# Side-chain swaps in a nanobody designed against a DUF6894 protein

The target was a DUF6894 domain-containing protein from Methylobacterium.

Target sequence: MPRFYFDIHDEEWNRDTTGHEFSNLDDAIAQAKRTLPAMALDHLPQNGDHHTVTVLVTDEDGRPVYTATLSFNGLLLGR

Starting nanobody, numbered sequentially rather than by an antibody scheme: QVQLVESGGGLVQAGDSLRLACAASGITSDILYMGWFRQAPGKEREYIARIIWVVGKPYYADSVKGRYTISRDNAKNTAYLQMNSLKPEDTANYYCAAAIETSDGLRVSDYDYWGQGTQVTVSS

Structure prediction before any mutation:
């Protein structure tokens, strides 16, 4: 089964040195899409009005195969 | 499609440490969270900690912050709960759980698969 690595950027990069086996790339992408919001959930109230979280999915040959970013950009209105 | 087996519970003295393990088998690649809950006699299950499975990012309930550490070993498909500075109030049946669907992972209903529990008893 192909192995994919999930690096997360949240203020700094956190490298996945172990990886995870998936049946195919689409399954790894689905996992990245579920993981990204989970990473963001507890940070938004604490990080002020600007916060980003990025996932980078890499295959076992070291090739980047998928990336996604969640961004929060708040603005106080009426002033 | 995921089976969870807890181990490592037992009787300890106040101030002691204990390490729980939760071995996962089956289709584990879909796990979003591995979590730990506890249930004291006469109480509802209480969220303790969860870990985002693929990346190893841990989160904790305020009741255990600074005393418990959740971790995982992907090669063994195993989550761990290191419990330090144990108090009699920590006496409970401890459950491992796995969540597949997107949620905040804080409630019992967020978790799809459960272990049978392992008892931790802390005497004064």

All structures and binding outcomes below were computed, and none was measured in an experiment.

## 1. Y33H and V54T

According to the model, Y33H in CDR1 together with V54T in CDR2 likely diminished binding. In the starting binder, Tyr33 rested against target Ala38, while Val54 lay against target His20 and Gln31 and hydrogen-bonded to His20 through its backbone. The variant could not be placed reliably on the target. Making both side chains more polar may have weakened their packing, but neither swap was isolated. The starting design remained the incumbent.

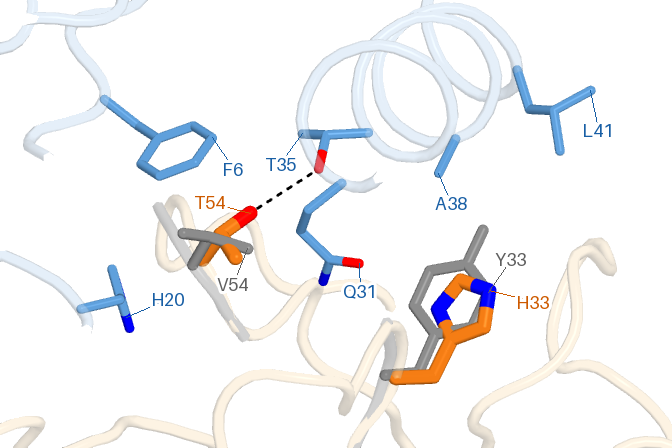
V54T and Y33H are shown with target His20, Gln31 and Ala38, with old side chains in gray, new ones in orange and target residues in blue. Here and below, any dashes link polar atoms that lie close in one sampled model; the text goes by what most predictions agree on, which may be fewer bonds.

## 2. D104L

Introducing D104L into CDR3 left the predicted affinity essentially unchanged. Binder Asp104 only grazed target Leu41, whereas Leu104 settled against it. Pairing two leucines made chemical sense, but this contact alone apparently added little, and the swap was not kept.

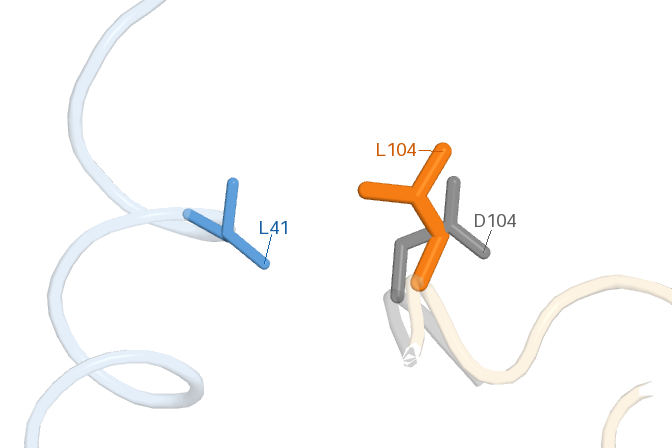
D104L is shown with target Leu41.

## 3. L32N

Under L32N in CDR1, modelled affinity for the target went down. Binder Leu32 had leaned on target Arg34, and the asparagine variant yielded no dependable binding geometry. The aliphatic stretch of an arginine can serve as a packing surface, which a shorter, polar amide would probably cover less well. The incumbent was retained.

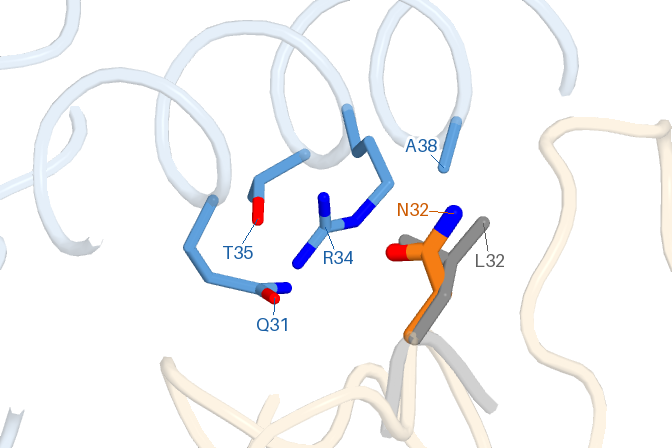
L32N is shown with target Gln31, Arg34, Thr35 and Ala38.

## 4. D30Y

The prediction marked D30Y, in CDR1, as probably a better binder. Binder Asp30 had offered only a backbone hydrogen bond to target Arg34. Tyr30 instead packed against target Phe22 and Asp27, and hydrogen-bonded to Asp27 and the backbone of target Ser23. Neighbouring binder Ser29 also gained a hydrogen bond to the backbone of target Glu21.

Tyrosine plausibly suited this mixed surface by combining a ring for packing with a hydroxyl for polar partners, while removing a negative charge near an acidic target residue. This design became the incumbent.

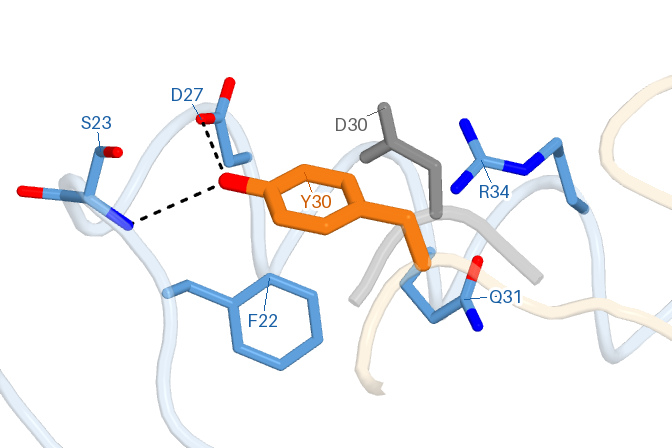
D30Y is shown with target Phe22, Ser23, Asp27 and Arg34.

## 5. Y33W, I52N, V54R and K57M

By the model's account, Y33W in CDR1 with I52N, V54R and K57M in CDR2 likely diminished binding by a large margin. In the incumbent, binder Tyr33 and Ile52 covered target Ala38, and Ile52 also met target Met39. Binder Val54 touched target His20, Gln31 and Thr35, and binder Lys57 formed a salt bridge with target Asp10.

No credible complex emerged for the variant. It placed polar or charged groups at two nonpolar positions, enlarged a ring and removed a salt-bridging charge, any of which could have contributed. All four swaps were dropped.

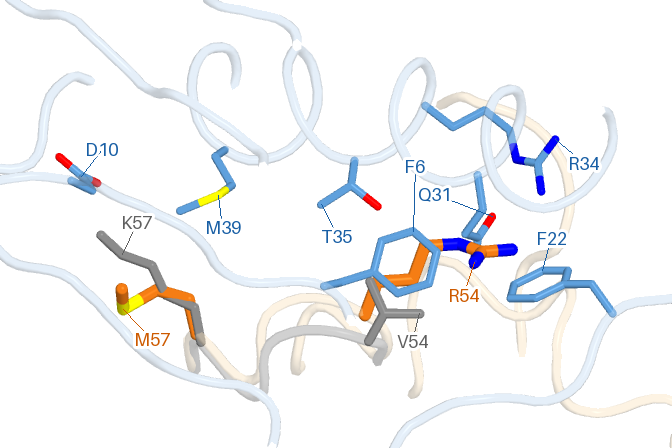
V54R and K57M are shown with target Phe6, Asp10, Gln31, Thr35 and Met39, with the variant laid onto the earlier design's pose.

## 6. L32F, V54W, V55I and T102K

Introducing L32F, V54W, V55I and T102K across the three CDRs decreased the predicted affinity. Binder Leu32 had lain against target Arg34, which binder Thr102 only brushed. Binder Val54 had contacted target His20, Gln31 and Thr35, and binder Val55 had contacted target Ile8 and Thr35.

The variant's placement was too uncertain to assign new contacts. Tryptophan may have been too bulky, or lysine may have been repelled by target Arg34, but these possibilities could not be separated. The incumbent stood.

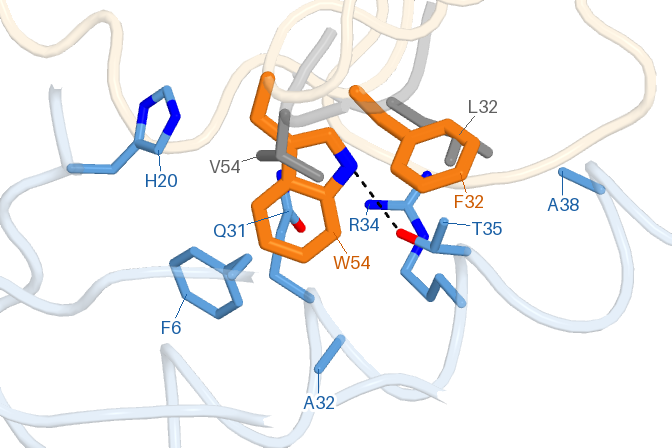
V54W and L32F are shown with target Phe6, His20, Gln31, Arg34 and Thr35.

## 7. S29D, Y30F, I31Y and R50K

Under S29D, Y30F and I31Y in CDR1 plus R50K in CDR2, computed affinity fell. Binder Ser29 had engaged target His20, Glu21, Phe22 and Gln31, but Asp29 held no lasting contact. Binder Phe30, lacking the hydroxyl, lost the tyrosine's packing and hydrogen bonds and made only a backbone bond to target Arg34.

Binder Tyr31 preserved the backbone bond to target Gln31, whereas binder Lys50 did not reproduce the salt bridge from Arg50 to target Asp42. Even conservative swaps thus coincided with lost contacts, although none could be blamed individually. The design was set aside.

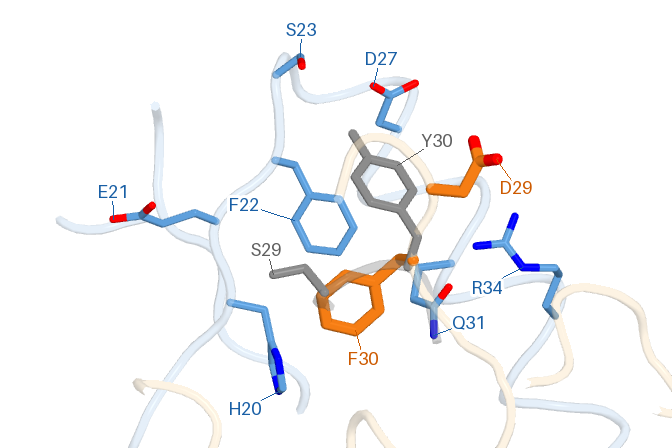
Y30F and S29D are shown with target His20, Glu21, Phe22, Ser23 and Asp27.

## 8. Y33L

Y33L in CDR1 was assessed by the model as probably giving a worse binder. Unlike Tyr33, binder Leu33 did not stay in contact with target Ala38. A new contact between binder Thr102 and target Pro37 evidently did not compensate. Alanine projects little from its helix, so the reach of the tyrosine ring may have mattered. Tyr33 was kept.

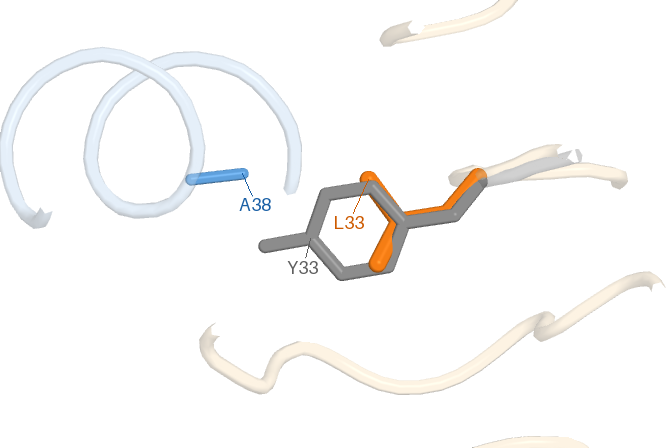
Y33L is shown with target Ala38.

## 9. S29H

The model indicated that S29H in CDR1 likely weakened binding. Binder His29 lay against target Glu21 and Phe22 and kept its backbone bond to target Gln31. However, it lost the serine's contact with target His20 and its hydrogen bond to the Glu21 backbone. Binder Tyr30 also lost its bond to target Ser23, although binder Val54 gained contact with target Phe6. The larger side chain may have shifted the loop, and the incumbent was unchanged.

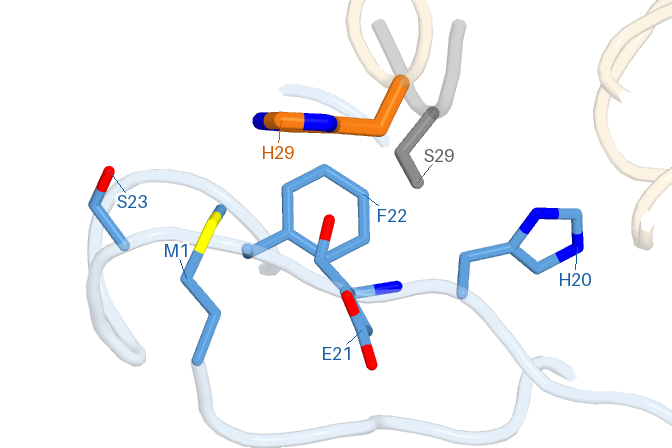
S29H is shown with target His20, Glu21, Phe22 and Ser23.

## 10. S29E

Placing S29E in the binder lowered its predicted affinity. Binder Glu29 rested against target Glu21 and Phe22 but made neither of the serine's hydrogen bonds. Binder Val54 meanwhile exchanged target Thr35 for Phe6. Like charges beside target Glu21 may have hurt, but size offered an explanation that also covered histidine. Ser29 stayed.

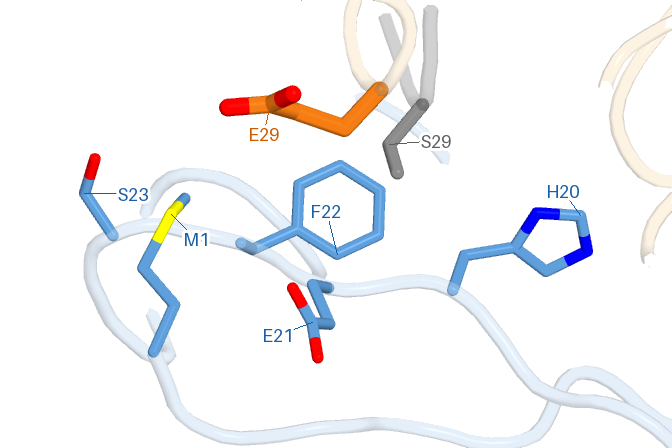
S29E is shown with target His20, Glu21, Phe22 and Ser23.

## 11. L32E and I100L

With L32E in CDR1 and I100L in CDR3, expected affinity went down. Binder Glu32 kept the contact with target Arg34 and added hydrogen bonds to target Gln31 and Thr35. Binder Leu100, like Ile100, only skimmed Arg34. Binder Thr102 gained a bond to the Arg34 backbone and contact with target Pro37.

Against these gains, binder Ser29 lost its backbone bond to target Gln31, and binder Val54 traded target Thr35 for Phe6. The contacts did not clearly explain the decline, though partly burying a carboxylate may have been costly. The pair was not adopted.

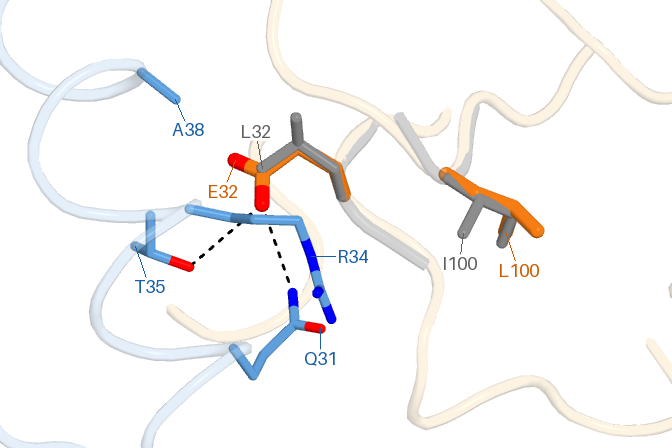
L32E and I100L are shown with target Gln31, Arg34, Thr35 and Ala38.

## 12. S29V

The computed verdict on S29V in CDR1 was a probably worse binder. Binder Val29 retained contact with target Phe22 and the backbone bond to target Gln31, but lost target His20 and had no hydroxyl to offer the Glu21 backbone. Binder Tyr30 again lost its bond to target Ser23. Together with the other replacements, this suggested that the site preferred a side chain both small and polar. The incumbent was retained.

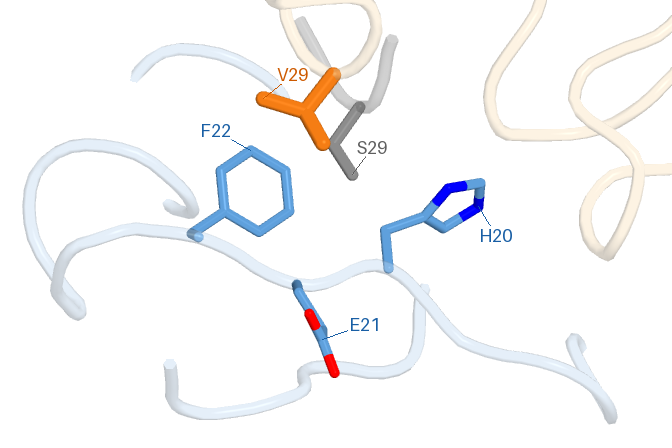
S29V is shown with target His20, Glu21 and Phe22.

## 13. V54L and V55F

According to the model, V54L with V55F in CDR2 likely enhanced binding. Binder Leu54 kept the packing against target His20, Gln31 and Thr35 and added Phe6, though its backbone bond to His20 disappeared. Binder Val55 had reached only target Ile8 and Thr35, whereas Phe55 also reached target Phe6, Leu36, Met39 and the target's own Val55.

In CDR1, the backbone bond to target Gln31 passed from binder Ser29 to Tyr30, which lost its bond to target Ser23. Binder Leu32 moved from target Arg34 to Thr35. The larger side chains appeared to fill a hydrophobic patch between the target's strands and helix. Neither was tested alone, and both entered the new incumbent.

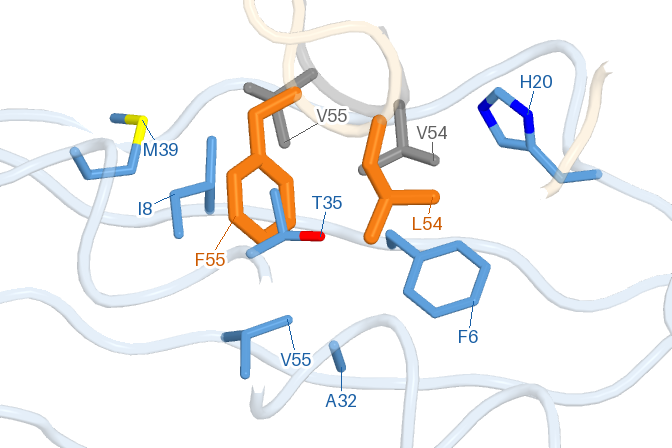
V55F and V54L are shown with target Phe6, Ile8, His20, Thr35, Met39 and Val55.

## 14. I100L

Introducing I100L alone into CDR3 increased the predicted affinity. Binder Leu100 made the same backbone hydrogen bond to target Arg34 as Ile100, so its own contacts did not explain the gain. Elsewhere, binder Tyr30, Lys57 and Tyr59 gained hydrogen bonds to the backbones of target Ser23, Met39 and Leu41, respectively.

The altered branching may have let the nanobody seat differently. The decline in design 11 could therefore have reflected L32E or the earlier CDR2 sequence. I100L was carried forward.

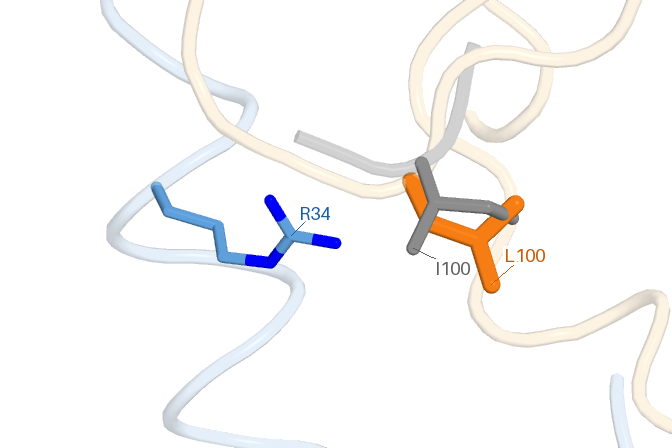
I100L is shown with target Arg34.

## 15. Y59V and L100F

Under Y59V in CDR2 and L100F in CDR3, modelled affinity dropped. Binder Tyr59 had hydrogen-bonded to the backbones of target Ala38 and Leu41 and lain against target Leu41 and Asp42. The short Val59 scarcely reached Asp42, and binder Phe100 lost the backbone bond to target Arg34.

Contacts also shifted in CDR1, where binder Tyr30 lost backbone bonds to target Gln31 and Arg34. Removing the reach and hydroxyl of Tyr59 was a plausible cause, but could not be separated from the added bulk at position 100. Neither swap was kept.

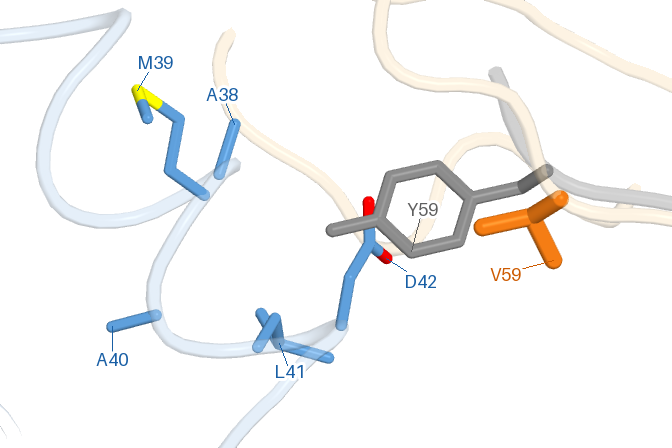
Y59V is shown with target Ala38, Leu41 and Asp42.

## 16. K57R

The model classed K57R in CDR2 as probably a neutral change. Binder Lys57 had formed a salt bridge with target Asp42, whereas Arg57 paired with target Asp10. Both touched target Met39 and hydrogen-bonded to target His43. Arginine lacked the lysine's bond to the Met39 backbone, and binder Tyr59 lost its bond to target Leu41. The exchange appeared roughly even, and the incumbent kept Lys57.

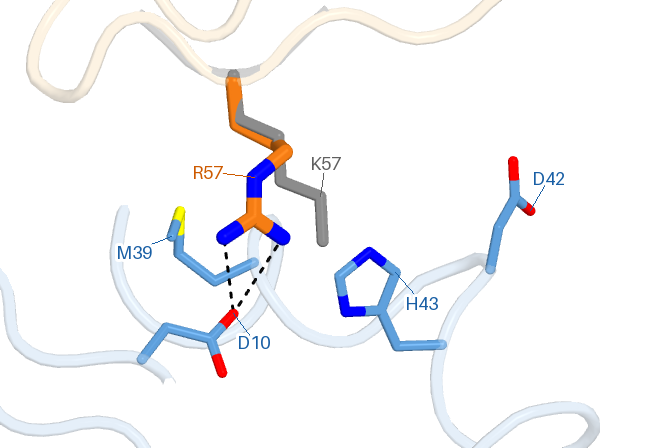
K57R is shown with target Asp10, Met39, Asp42 and His43.

## 17. I31Q, K57R, D104L and L106R

The model suggested that I31Q in CDR1, K57R in CDR2, and D104L and L106R in CDR3 together likely strengthened binding. Binder Arg57 again paired with target Asp10 and touched Met39, giving up the lysine's links to target Asp42 and His43. Two previously unengaged binder positions joined the interface, as Leu104 met target Leu41 and Arg106 formed a salt bridge with target Asp42.

Binder Gln31 lost the isoleucine's backbone bond to target Gln31. Binder Ser29 and Leu54 gained hydrogen bonds to target His20, while CDR1 lost those to target Glu21 and Ser23. Because K57R and D104L had each been neutral, the gain may have come from engaging both aspartates at once, although no design isolated L106R or I31Q. All four swaps were kept.

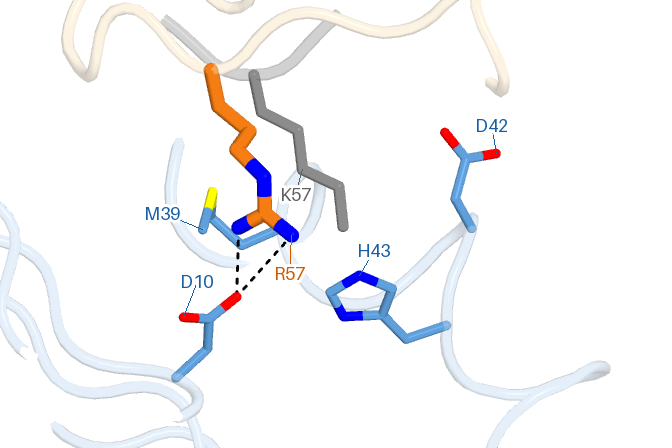
K57R is shown in this design with target Asp10, Met39, Asp42 and His43.

## Final design and target preferences

Design 17 was the best overall, carrying D30Y, I31Q, V54L, V55F, K57R, I100L, D104L and L106R. Its predicted binding was far better than that of the start, and its interface was modelled with confidence.

Final sequence: QVQLVESGGGLVQAGDSLRLACAASGITSYQLYMGWFRQAPGKEREYIARIIWLFGRPYYADSVKGRYTISRDNAKNTAYLQMNSLKPEDTANYYCAAALETSLGRRVSDYDYWGQGTQVTVSS

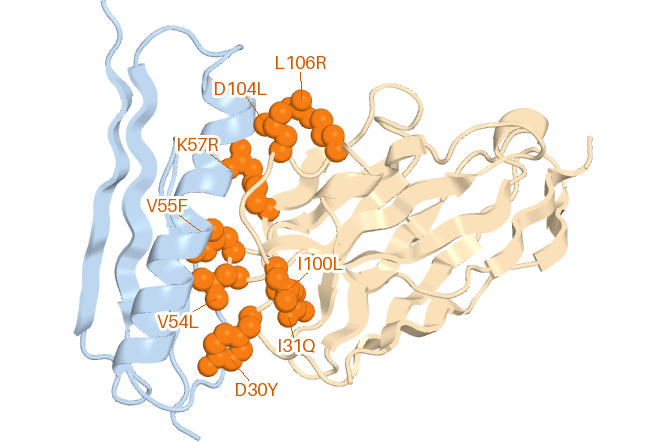
The final complex is shown with the target in pale blue, the binder in pale orange and side chains that differ from the start as orange spheres.

The predictions favored a hydrophobic centre in CDR2, with binder Leu54 and Phe55 covering the patch around target Phe6, Ile8, Thr35 and Met39. Beside it, binder Leu32, Tyr33 and Ile52 lay along the target helix. In CDR1 they also favored a small, polar Ser29 and the ring and hydroxyl of Tyr30 near target Phe22 and Asp27. In CDR3, leucine was preferred at position 100, whose backbone bonded to target Arg34.

The best design met the target's acidic residues with positive charge, pairing binder Arg57 with target Asp10 and binder Arg50 and Arg106 with target Asp42. Binder Tyr59 and Leu104 added packing nearby, and framework Asn74 hydrogen-bonded to the target loop from Thr18 to His20.

The predictions argued most directly against enlarging binder Ser29, replacing Leu32 with a polar residue and shortening Tyr33. Polar, charged or very bulky residues at binder position 54, lysine at 50, valine at 59 and phenylalanine at 30 or 100 were also disfavored, but on evidence from combined swaps alone.